Q: The target is the uncharacterized protein MJ0327 from Methanocaldococcus jannaschii: MINMKVAISMDVDKISNSFEDCKYFLIVRIDDNEVKSTKVIFNDESGKKSIVKENVNAIICKNISEENYKKFSKKIEIYHAEGDDVDKNISLFIEGELSKISNP

The starting antibody Fv, numbered sequentially along each chain, is: VH: EVQLVQSGAEVKKPGASVKVSCKASGYTFTDYSIHWVRQAPGQGLEWIGYIYPKRGFTTYRRKFQGRVTMTADTSTSTVYMELSSLRSEDTAVYYCARDSGSGEIRGELDYWGQGTLVTVSS VL: DVQVTQSPSSLSASVGDRVTITCRSSQSHLLPSSKKYISWYLHKPGKAPQLLIYEVSTRASGVPDRFSGSGSGTDFTLTISSLQPEDFATYYCQQLYLLILTFGQGTKVEIK

This is the structural model for those sequences.
Amino acid sequence: MINMKVAISMDVDKISNSFEDCKYFLIVRIDDNEVKSTKVIFNDESGKKSIVKENVNAIICKNISEENYKKFSKKIEIYHAEGDDVDKNISLFIEGELSKISNP
Amino acid sequence: EVQLVQSGAEVKKPGASVKVSCKASGYTFTDYSIHWVRQAPGQGLEWIGYIYPKRGFTTYRRKFQGRVTMTADTSTSTVYMELSSLRSEDTAVYYCARDSGSGEIRGELDYWGQGTLVTVSS
Amino acid sequence: DVQVTQSPSSLSASVGDRVTITCRSSQSHLLPSSKKYISWYLHKPGKAPQLLIYEVSTRASGVPDRFSGSGSGTDFTLTISSLQPEDFATYYCQQLYLLILTFGQGTKVEIK
């Protein structure tokens, strides 16, 4: 996995149940199957401002609204989180084991 | 010029509460988080938590969860930290400090208030 | 929870000496980002703490070039290349992990 930037919708220390209502996005840069950096960006405007500003390649979330799915899915791959542990989901993503959301 | 100006020293009895203020100036108040850090006599720096004023989001270290409340008043560009159920070990200098991250957390505390001594004695 | 451990707890040195302080984080396996969010602070009695180094190795504005930071993974170092009388202080490393800041216990530098 090369030159990927992933946004993960977060509440405190767990992946949020809601993309729109999450507290913040953890922006993870992955290159050569390794995490190179992370950044914490507060969720402003129900995710729209944060995701656009960071120019991410992928989103990991538990649930996303149909409106936001349609807005982002053409240019951004959207993956379904498995549980709420952030470390596990990053590992699964790097290994290619997370399922894409195709129908919100 | 960025400035953080704190309220004056407080003397409290065990079981009471204290509310320390931190007035910010010289930057867009709502865009930057304000952290609170304390130092008890003979001890190191201890992080308490922060508030992000734009959303009112707070994060507290687990040790303080349930005893600390941070609030922000955007009309006066002031944050407050209230610590309840005070004990003698809460005697410390309390600092507010700005996170350098606009709309984010970077953990880089670039500007600090002058400190507020809170003394808890019976 | 992230733990941050400094070594040594205190030291005595002469003006002109090279001083090295180390900082170790308990979060070795999670994210290389830990190297990006490592900061060092100087704290003198009666004054507010002062940011010296951020992002492992970047000096804050106005900080003399005798101060340098380095490290990777879980091990980080603050170096004072030639100790000056004004460098008598306590130094703290600090890590951000997700939303939580953790300070090291501090290193007191005494000039003899």
């Amino acid at each position: 996995m090369i030159n990927m930037k992933v946004a993960i919708s977060m509440d405190v220390d767990k992946i949020s149940n809601s993309f729109e209502d999450c507290k913040y996005f953890l922006i993870v840069r992955i290159d050569d199957n390794e995490v190179k950096s992370t950044k914490v960006i507060f969720n402003d405007e129900s995710g729209k401002k944060s995701i656009v500003k960071e120019n991410v390649n992928a989103i990991i979330c538990k649930n996303i609204s149909e409106e936001n799915y349609k807005k982002f899915s053409k240019k951004i791959e959207i993956y379904h989180a498995e549980g709420d542990d952030v470390d596990k989901n990053i590992s699964l993503f790097i290994e290619g084991e997370l399922s894409k959301i195709s129908n919100p | 010029e960025v400035q953080l100006v704190q309220s004056g020293a407080e003397v409290k009895k065990p079981g009471a509460s204290v509310k320390v203020s931190c007035k910010a100036s010289g930057y867009t108040f709502t865009d930057y988080s304000i952290h609170w850090v304390r130092q008890a006599p003979g001890q190191g720096l201890e992080w308490i938590g922060y508030i992000y004023p734009k959303r009112g989001f707070t994060t507290y270290r687990r040790k303080f969860q349930g005893r600390v409340t941070m609030t922000a008043d955007t009309s006066t560009s002031t944050v407050y930290m209230e610590l309840s159920s005070l004990r003698s070990e809460d005697t410390a200098v309390y600092y507010c400090a700005r996170d350098s991250g606009s709309g984010e957390i970077r953990g880089e505390l670039d500007y600090w208030g002058q400190g507020t001594l809170v003394t808890v004695s019976s | 929870d992230v733990q941050v451990t400094q070594s040594p707890s205190s030291l005595s040195a002469s003006v002109g000496d090279r001083v090295t302080i180390t900082c170790r984080s308990s979060q070795s396996h999670l994210l290389p980002s830990s190297k990006k969010y490592i900061s060092w602070y100087l704290h003198k009695p009666g004054k507010a703490p002062q940011l010296l180094i951020y992002e492992v190795s970047t000096r804050a504005s106005g900080v003399p070039d005798r101060f340098s930071g380095s490290g990777s993974g879980t091990d980080f170092t603050l170096t004072i290349s030639s100790l000056q009388p004004e460098d008598f202080a306590t130094y703290y490393c600090q890590q951000l992990y997700l939303l939580i800041l953790t300070f090291g216990q501090g290193t007191k530098v005494e000039i003899k």

A: All structures and binding outcomes here are computed predictions, not experimental measurements.

Q: The first round is light-chain L31T, where leucine only grazes target Thr38 and Ile90. Is predicted binding gained or reduced?

A: Neither; it is about unchanged, and the start remains the reference. Thr31 hydrogen-bonds to target Asp87, but light-chain Ser33 lets go of target Thr38. The loop seems to trade one attachment for another.

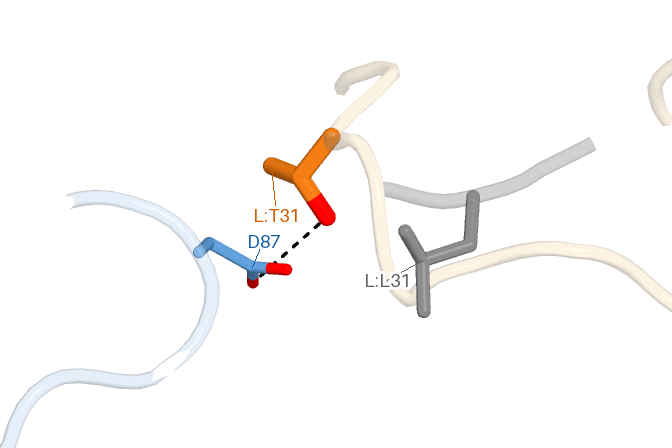
Light-chain L31T beside target Asp87, with the old binder overlaid on the new pose (old side chain gray, new orange, target blue). Here and below, any dashes link polar atoms that lie close in one sampled model; the discussion ignores those that don't recur across predictions.

Q: Heavy-chain Gly103 pairs its backbone with target Phe42, and light-chain Leu99 rests against target Val12 and Tyr24. Is G103N/L99F likely to reinforce the interaction?

A: No, it is probably undermined, so the reference stays. Asn103 adds a hydrogen bond to target Ser46, and Phe99 also reaches target Met10 and Val40. However, heavy-chain Phe57 and Thr58 lose contacts with target Phe42 and Lys23, which may outweigh those additions.

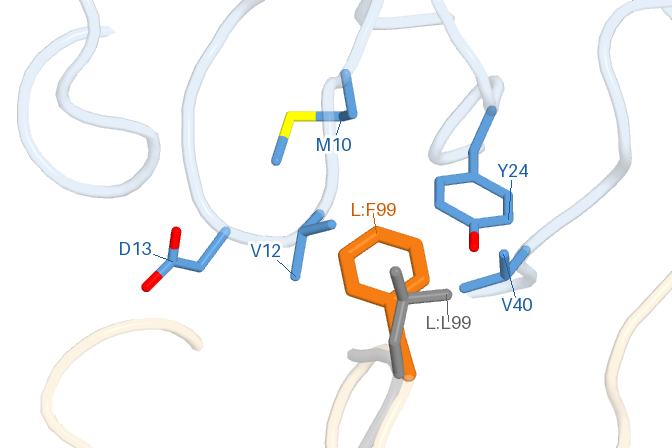
Light-chain L99F among target Met10, Val12, Asp13, Tyr24 and Val40.

Q: Light-chain Leu30 has no stable contact, while Pro32 lies against target Val35. Is L30S/P32V expected to keep, gain or lose binding?

A: It is expected to gain a great deal, and becomes the reference. Ser30 and the backbone of light-chain Leu31 both hydrogen-bond to target Asp87, while Val32 meets target Thr38. A small hydroxyl suits a carboxylate, and removing proline may let the loop settle around it.

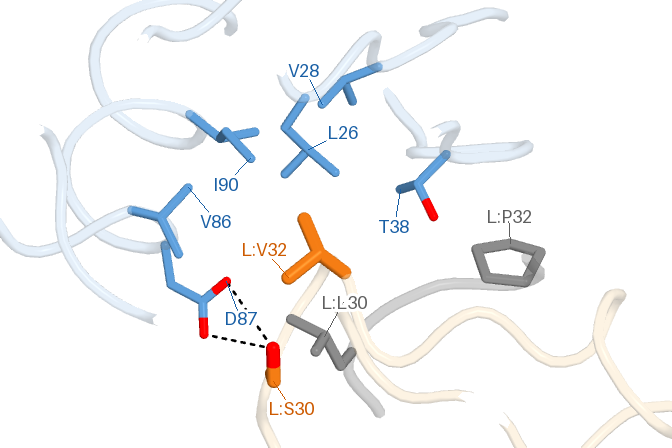
Light-chain L30S/P32V, old binder overlaid on the new pose, near target Thr38, Val86, Asp87 and Ile90.

Q: Heavy-chain Phe57 sits against target Lys23 and Phe42, and light-chain Lys36 has no lasting contact. Is F57Y/K36D a predicted gain or loss?

A: Seemingly a loss, so it is dropped. Tyr57 keeps the same partners, and Asp36 merely brushes target Lys36 and Ser37. The cost may lie elsewhere: heavy-chain Thr58 loses its backbone bond to target Lys23, and heavy-chain Arg106 nears the similarly charged target Lys39.

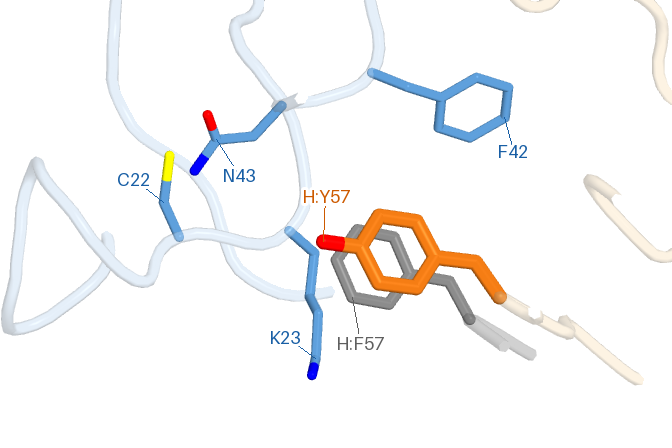
Heavy-chain F57Y with target Cys22, Lys23, Phe42 and Asn43.

Q: Heavy-chain F57Y/T58Y pairs that ring swap with a change at Thr58, whose backbone bonds to target Lys23. Is the interaction likely reinforced?

A: No, likely left as is, and the reference stands. Tyr57 lies against the same residues, and Tyr58 preserves the bond, plausibly because a backbone contact can tolerate a different side chain.

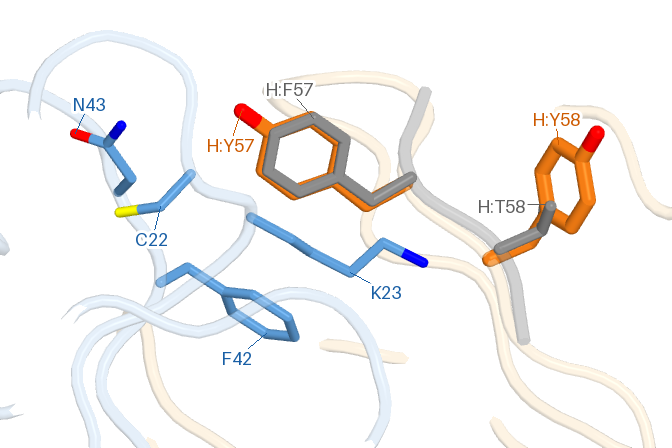
Heavy-chain F57Y/T58Y near target Lys23, Phe42 and Asn43.

Q: Heavy-chain Arg55 bonds to the backbone of target Asn43 and touches Asp44; light-chain His29 has no regular partner. Is modelled binding gained or reduced with R55Q/H29Y?

A: Greatly reduced, and both swaps are dropped. Gln55 touches target Phe42, and Tyr29 reaches target Asp87 and Ser91. But the pose shifts, and heavy-chain Tyr50, Tyr52 and Lys54 lose contacts with target Phe42 or Asp44. Removing a positive charge beside that aspartate, or adding a bulkier ring, could be responsible.

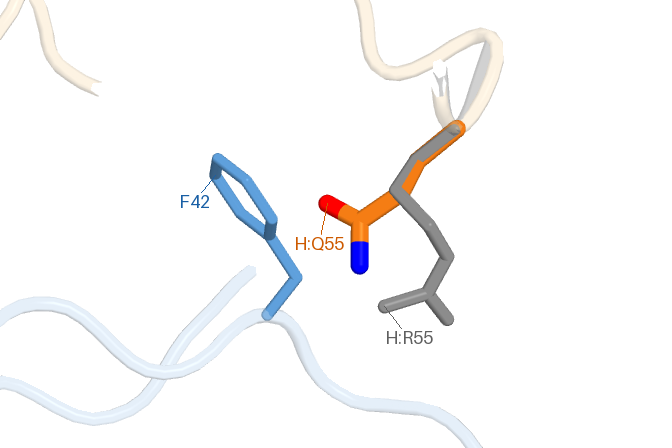
Heavy-chain R55Q beside target Phe42, with the old binder overlaid on the new pose.

Q: Heavy-chain Lys54 touches target Asp44, and light-chain Leu98 touches target Asp13 and Leu26. Should K54N/L98I keep, gain or lose binding?

A: It is predicted to lose heavily and is set aside. Asn54 still meets Asp44, without a complementary charge, while Ile98 moves to target Tyr24. Light-chain Ser30 also loses its bond to target Asp87. Lost charge or altered branching may disturb the fit.

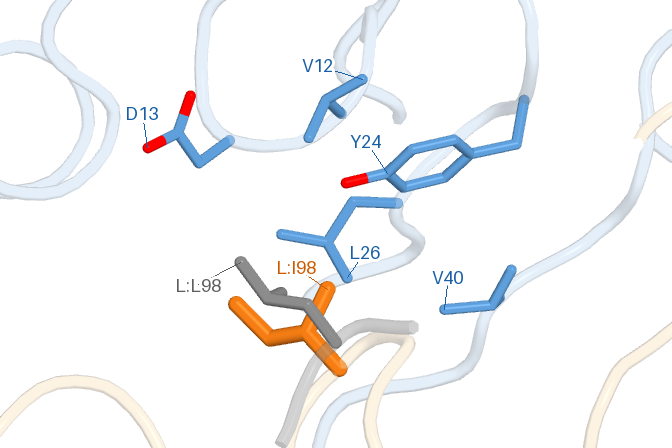
Light-chain L98I among target Asp13, Tyr24 and Leu26.

Q: Light-chain Lys35 only skims target Val35 and Lys36. Is K35I a gain or a loss in the predictions?

A: Seemingly a wash, leaving the reference in place. Ile35 finds no consistent partner, suggesting that this side chain contributes little.

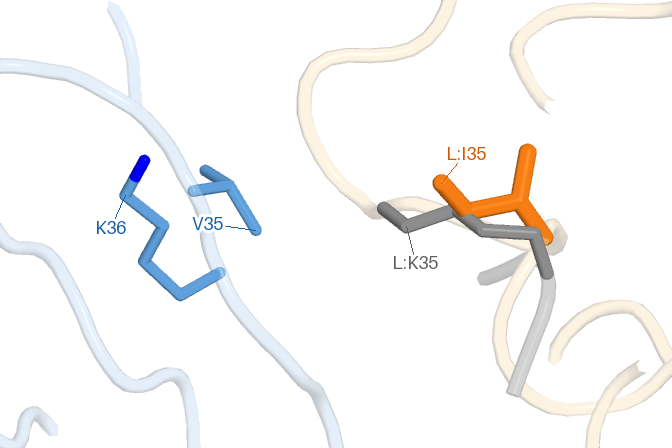
Light-chain K35I near target Val35 and Lys36.

Q: Light-chain Ser30 hydrogen-bonds to target Asp87. Is computed binding gained or reduced with S30L?

A: Slightly reduced, so serine stays. Leucine cannot make that side-chain bond and hardly reaches Asp87. Because this undoes half of L30S/P32V at a small cost, the serine appears helpful, while the valine probably supplies more of that pair's benefit.

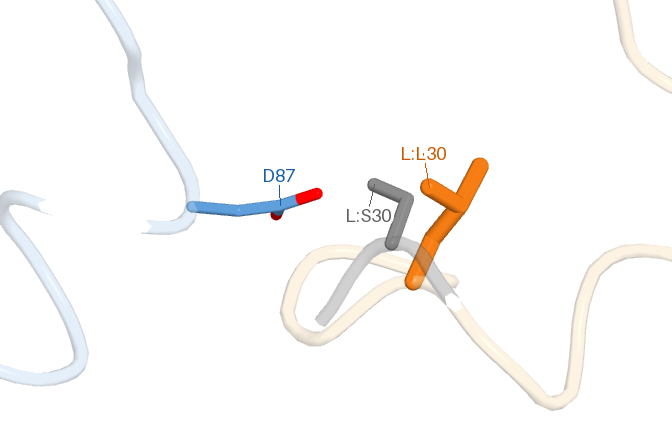
Light-chain S30L beside target Asp87.

Q: Heavy-chain Glu104 forms a salt bridge with target Lys39 and touches Ile41; light-chain Leu99 rests on target Tyr24. Is E104D/L99I likely to reinforce the interaction?

A: No, likely left about the same, and neither swap is kept. The shorter Asp104 lacks the bridge and only grazes target Val40 through Phe42, whereas Ile99 contacts target Val12, Tyr24 and Val40. Extra nonpolar contact may offset the loss.

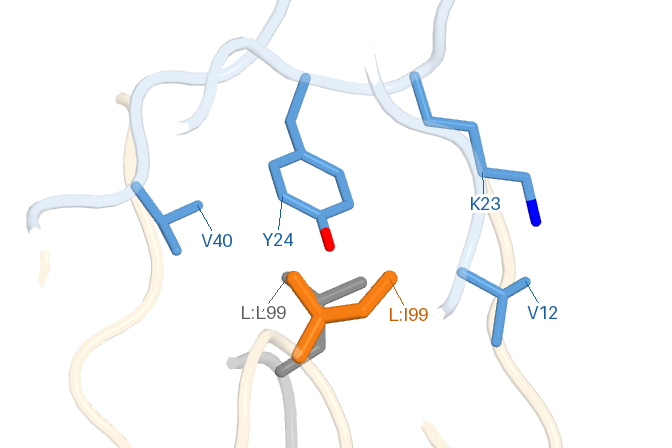
Light-chain L99I among target Val12, Lys23, Tyr24 and Val40.

Q: Heavy-chain Arg55 engages target Asn43 and Asp44, while light-chain Tyr37 leans on target Thr38 and bonds to its backbone. Is R55N/Y37W expected to keep, gain or lose binding?

A: Likely to lose a great deal, so the reference holds. Both new residues keep the hydrogen bonds but give up the packing. Heavy-chain Thr58 and Ile105 also lose backbone bonds with target Lys23 and Val40. Both variants replacing Arg55 fare badly, which suggests it matters, though neither isolates it.

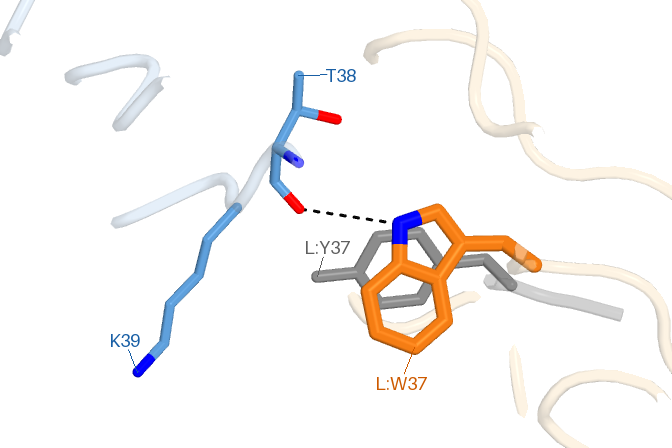
Light-chain Y37W beside target Thr38 and Lys39.

Q: Heavy-chain Lys54 touches target Asp44. Heavy-chain Ile105 nestles against target Val40 and Phe42, pairing backbones with the valine. Is K54D/I105W a predicted gain or loss?

A: Seemingly a large loss, and it is discarded. The pose shifts, Asp54 leaves the target, and Trp105 retains only Phe42. Heavy-chain Tyr50 and Tyr52 lose their grip too. Repulsion from target Asp44 and crowding by tryptophan are both plausible causes.

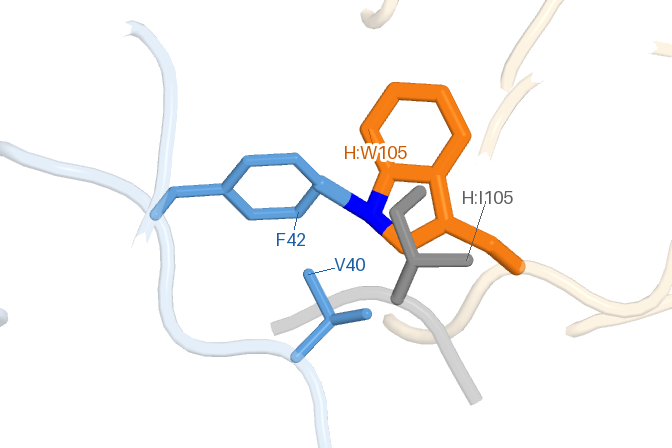
Heavy-chain I105W with target Val40 and Phe42.

Q: Heavy-chain Phe57 contacts target Lys23 and Phe42, and light-chain Leu99 contacts target Tyr24. Is predicted binding gained or reduced with F57Y/L99D?

A: Gained, making this the reference. Both positions keep their partners, and Tyr57 adds a hydrogen bond to the backbone of target Asn43. Heavy-chain Arg62 forms a salt bridge with target Asp13, though that also appears in losing variants. The Asn43 bond may help, but the earlier F57Y variants show neither that bond nor a gain, so credit belongs to the pair.

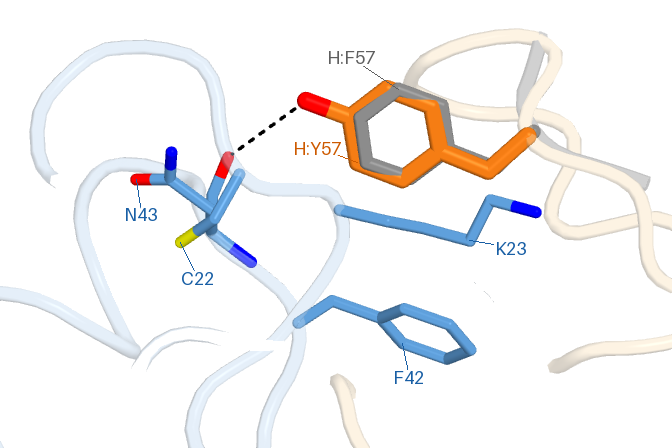
Heavy-chain F57Y beside target Lys23, Phe42 and Asn43.

Q: Heavy-chain Asp31 has no persistent contact, while Ile105 holds target Val40 and Phe42. Is D31K/I105Y likely to reinforce the interaction?

A: No, likely undermined, and it is not kept. Lys31 finds no partner, and Tyr105 preserves the isoleucine's contacts. Despite new salt bridges elsewhere, heavy-chain Gly103 loses its backbone bond to target Phe42, and heavy-chain Arg62 its bridge to target Asp13. The larger ring may distort its loop, although the charge reversal could also contribute.

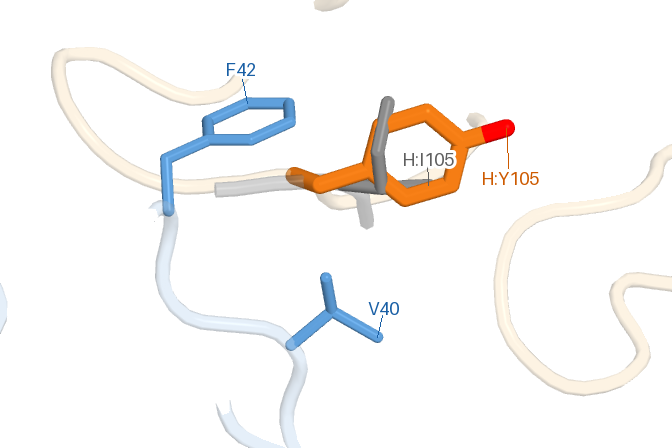
Heavy-chain I105Y with target Val40 and Phe42.

Q: Heavy-chain Ser102 makes no sustained contact with the target. Is S102P expected to keep, gain or lose binding?

A: Likely to gain slightly, and it becomes the reference. Pro102 has no target partner either, and the contacts do not explain the gain. Proline might steady the loop beside heavy-chain Gly103.

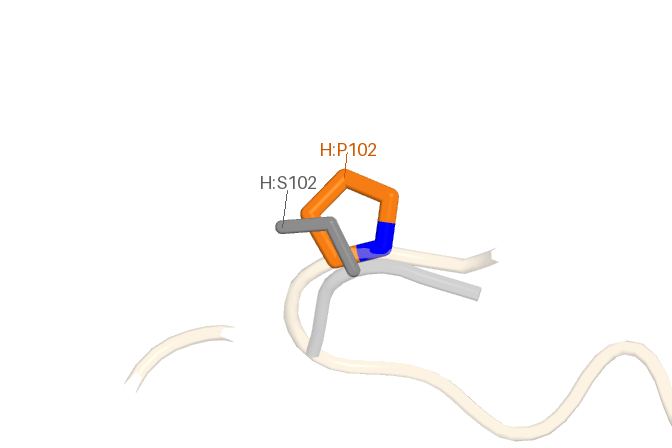
Heavy-chain S102P, with no target residue close enough to draw.

Q: Which design ranks highest overall?

A: The one carrying heavy-chain F57Y/S102P and light-chain L30S/P32V/L99D. It is predicted to bind far better than the start, with a confidently modelled interface.

Its sequence is: VH: EVQLVQSGAEVKKPGASVKVSCKASGYTFTDYSIHWVRQAPGQGLEWIGYIYPKRGYTTYRRKFQGRVTMTADTSTSTVYMELSSLRSEDTAVYYCARDSGPGEIRGELDYWGQGTLVTVSS VL: DVQVTQSPSSLSASVGDRVTITCRSSQSHSLVSSKKYISWYLHKPGKAPQLLIYEVSTRASGVPDRFSGSGSGTDFTLTISSLQPEDFATYYCQQLYLDILTFGQGTKVEIK

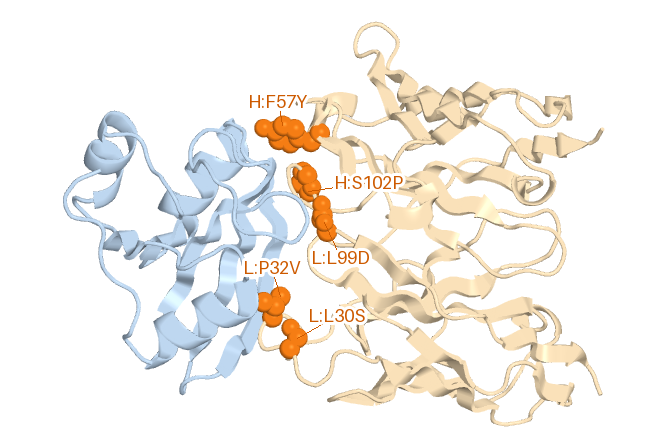
The whole final complex, target pale blue and binder pale orange, with side chains that differ from the start as orange spheres.

Q: What does this target want from a binder?

A: The predictions favor backbone pairing with the target strand at Val40 and Phe42, supplied by heavy-chain Ile105 and Gly103. Aromatic rings at heavy-chain 50, 52 and 57 surround target Phe42, with Tyr52 and Tyr57 also hydrogen-bonding to target Asp44 and Asn43. Long, positive side chains at heavy-chain 54 and 55 appear to suit target Asp44.

On the light chain, they favor a small hydrogen-bond donor at 30 for target Asp87, and valine at 32 against target Leu26 and Val86. Light-chain Tyr37 bonds to the backbone of target Thr38, and light-chain Leu98 covers target Asp13 and Leu26. Light-chain 99, beside target Tyr24, need not be hydrophobic.

They argue against large rings at heavy-chain 105, removing the positive charges at heavy-chain 54 and 55, and adding contacts at the expense of the pose. Those cautions come from paired swaps, so the blame on any one residue remains an inference.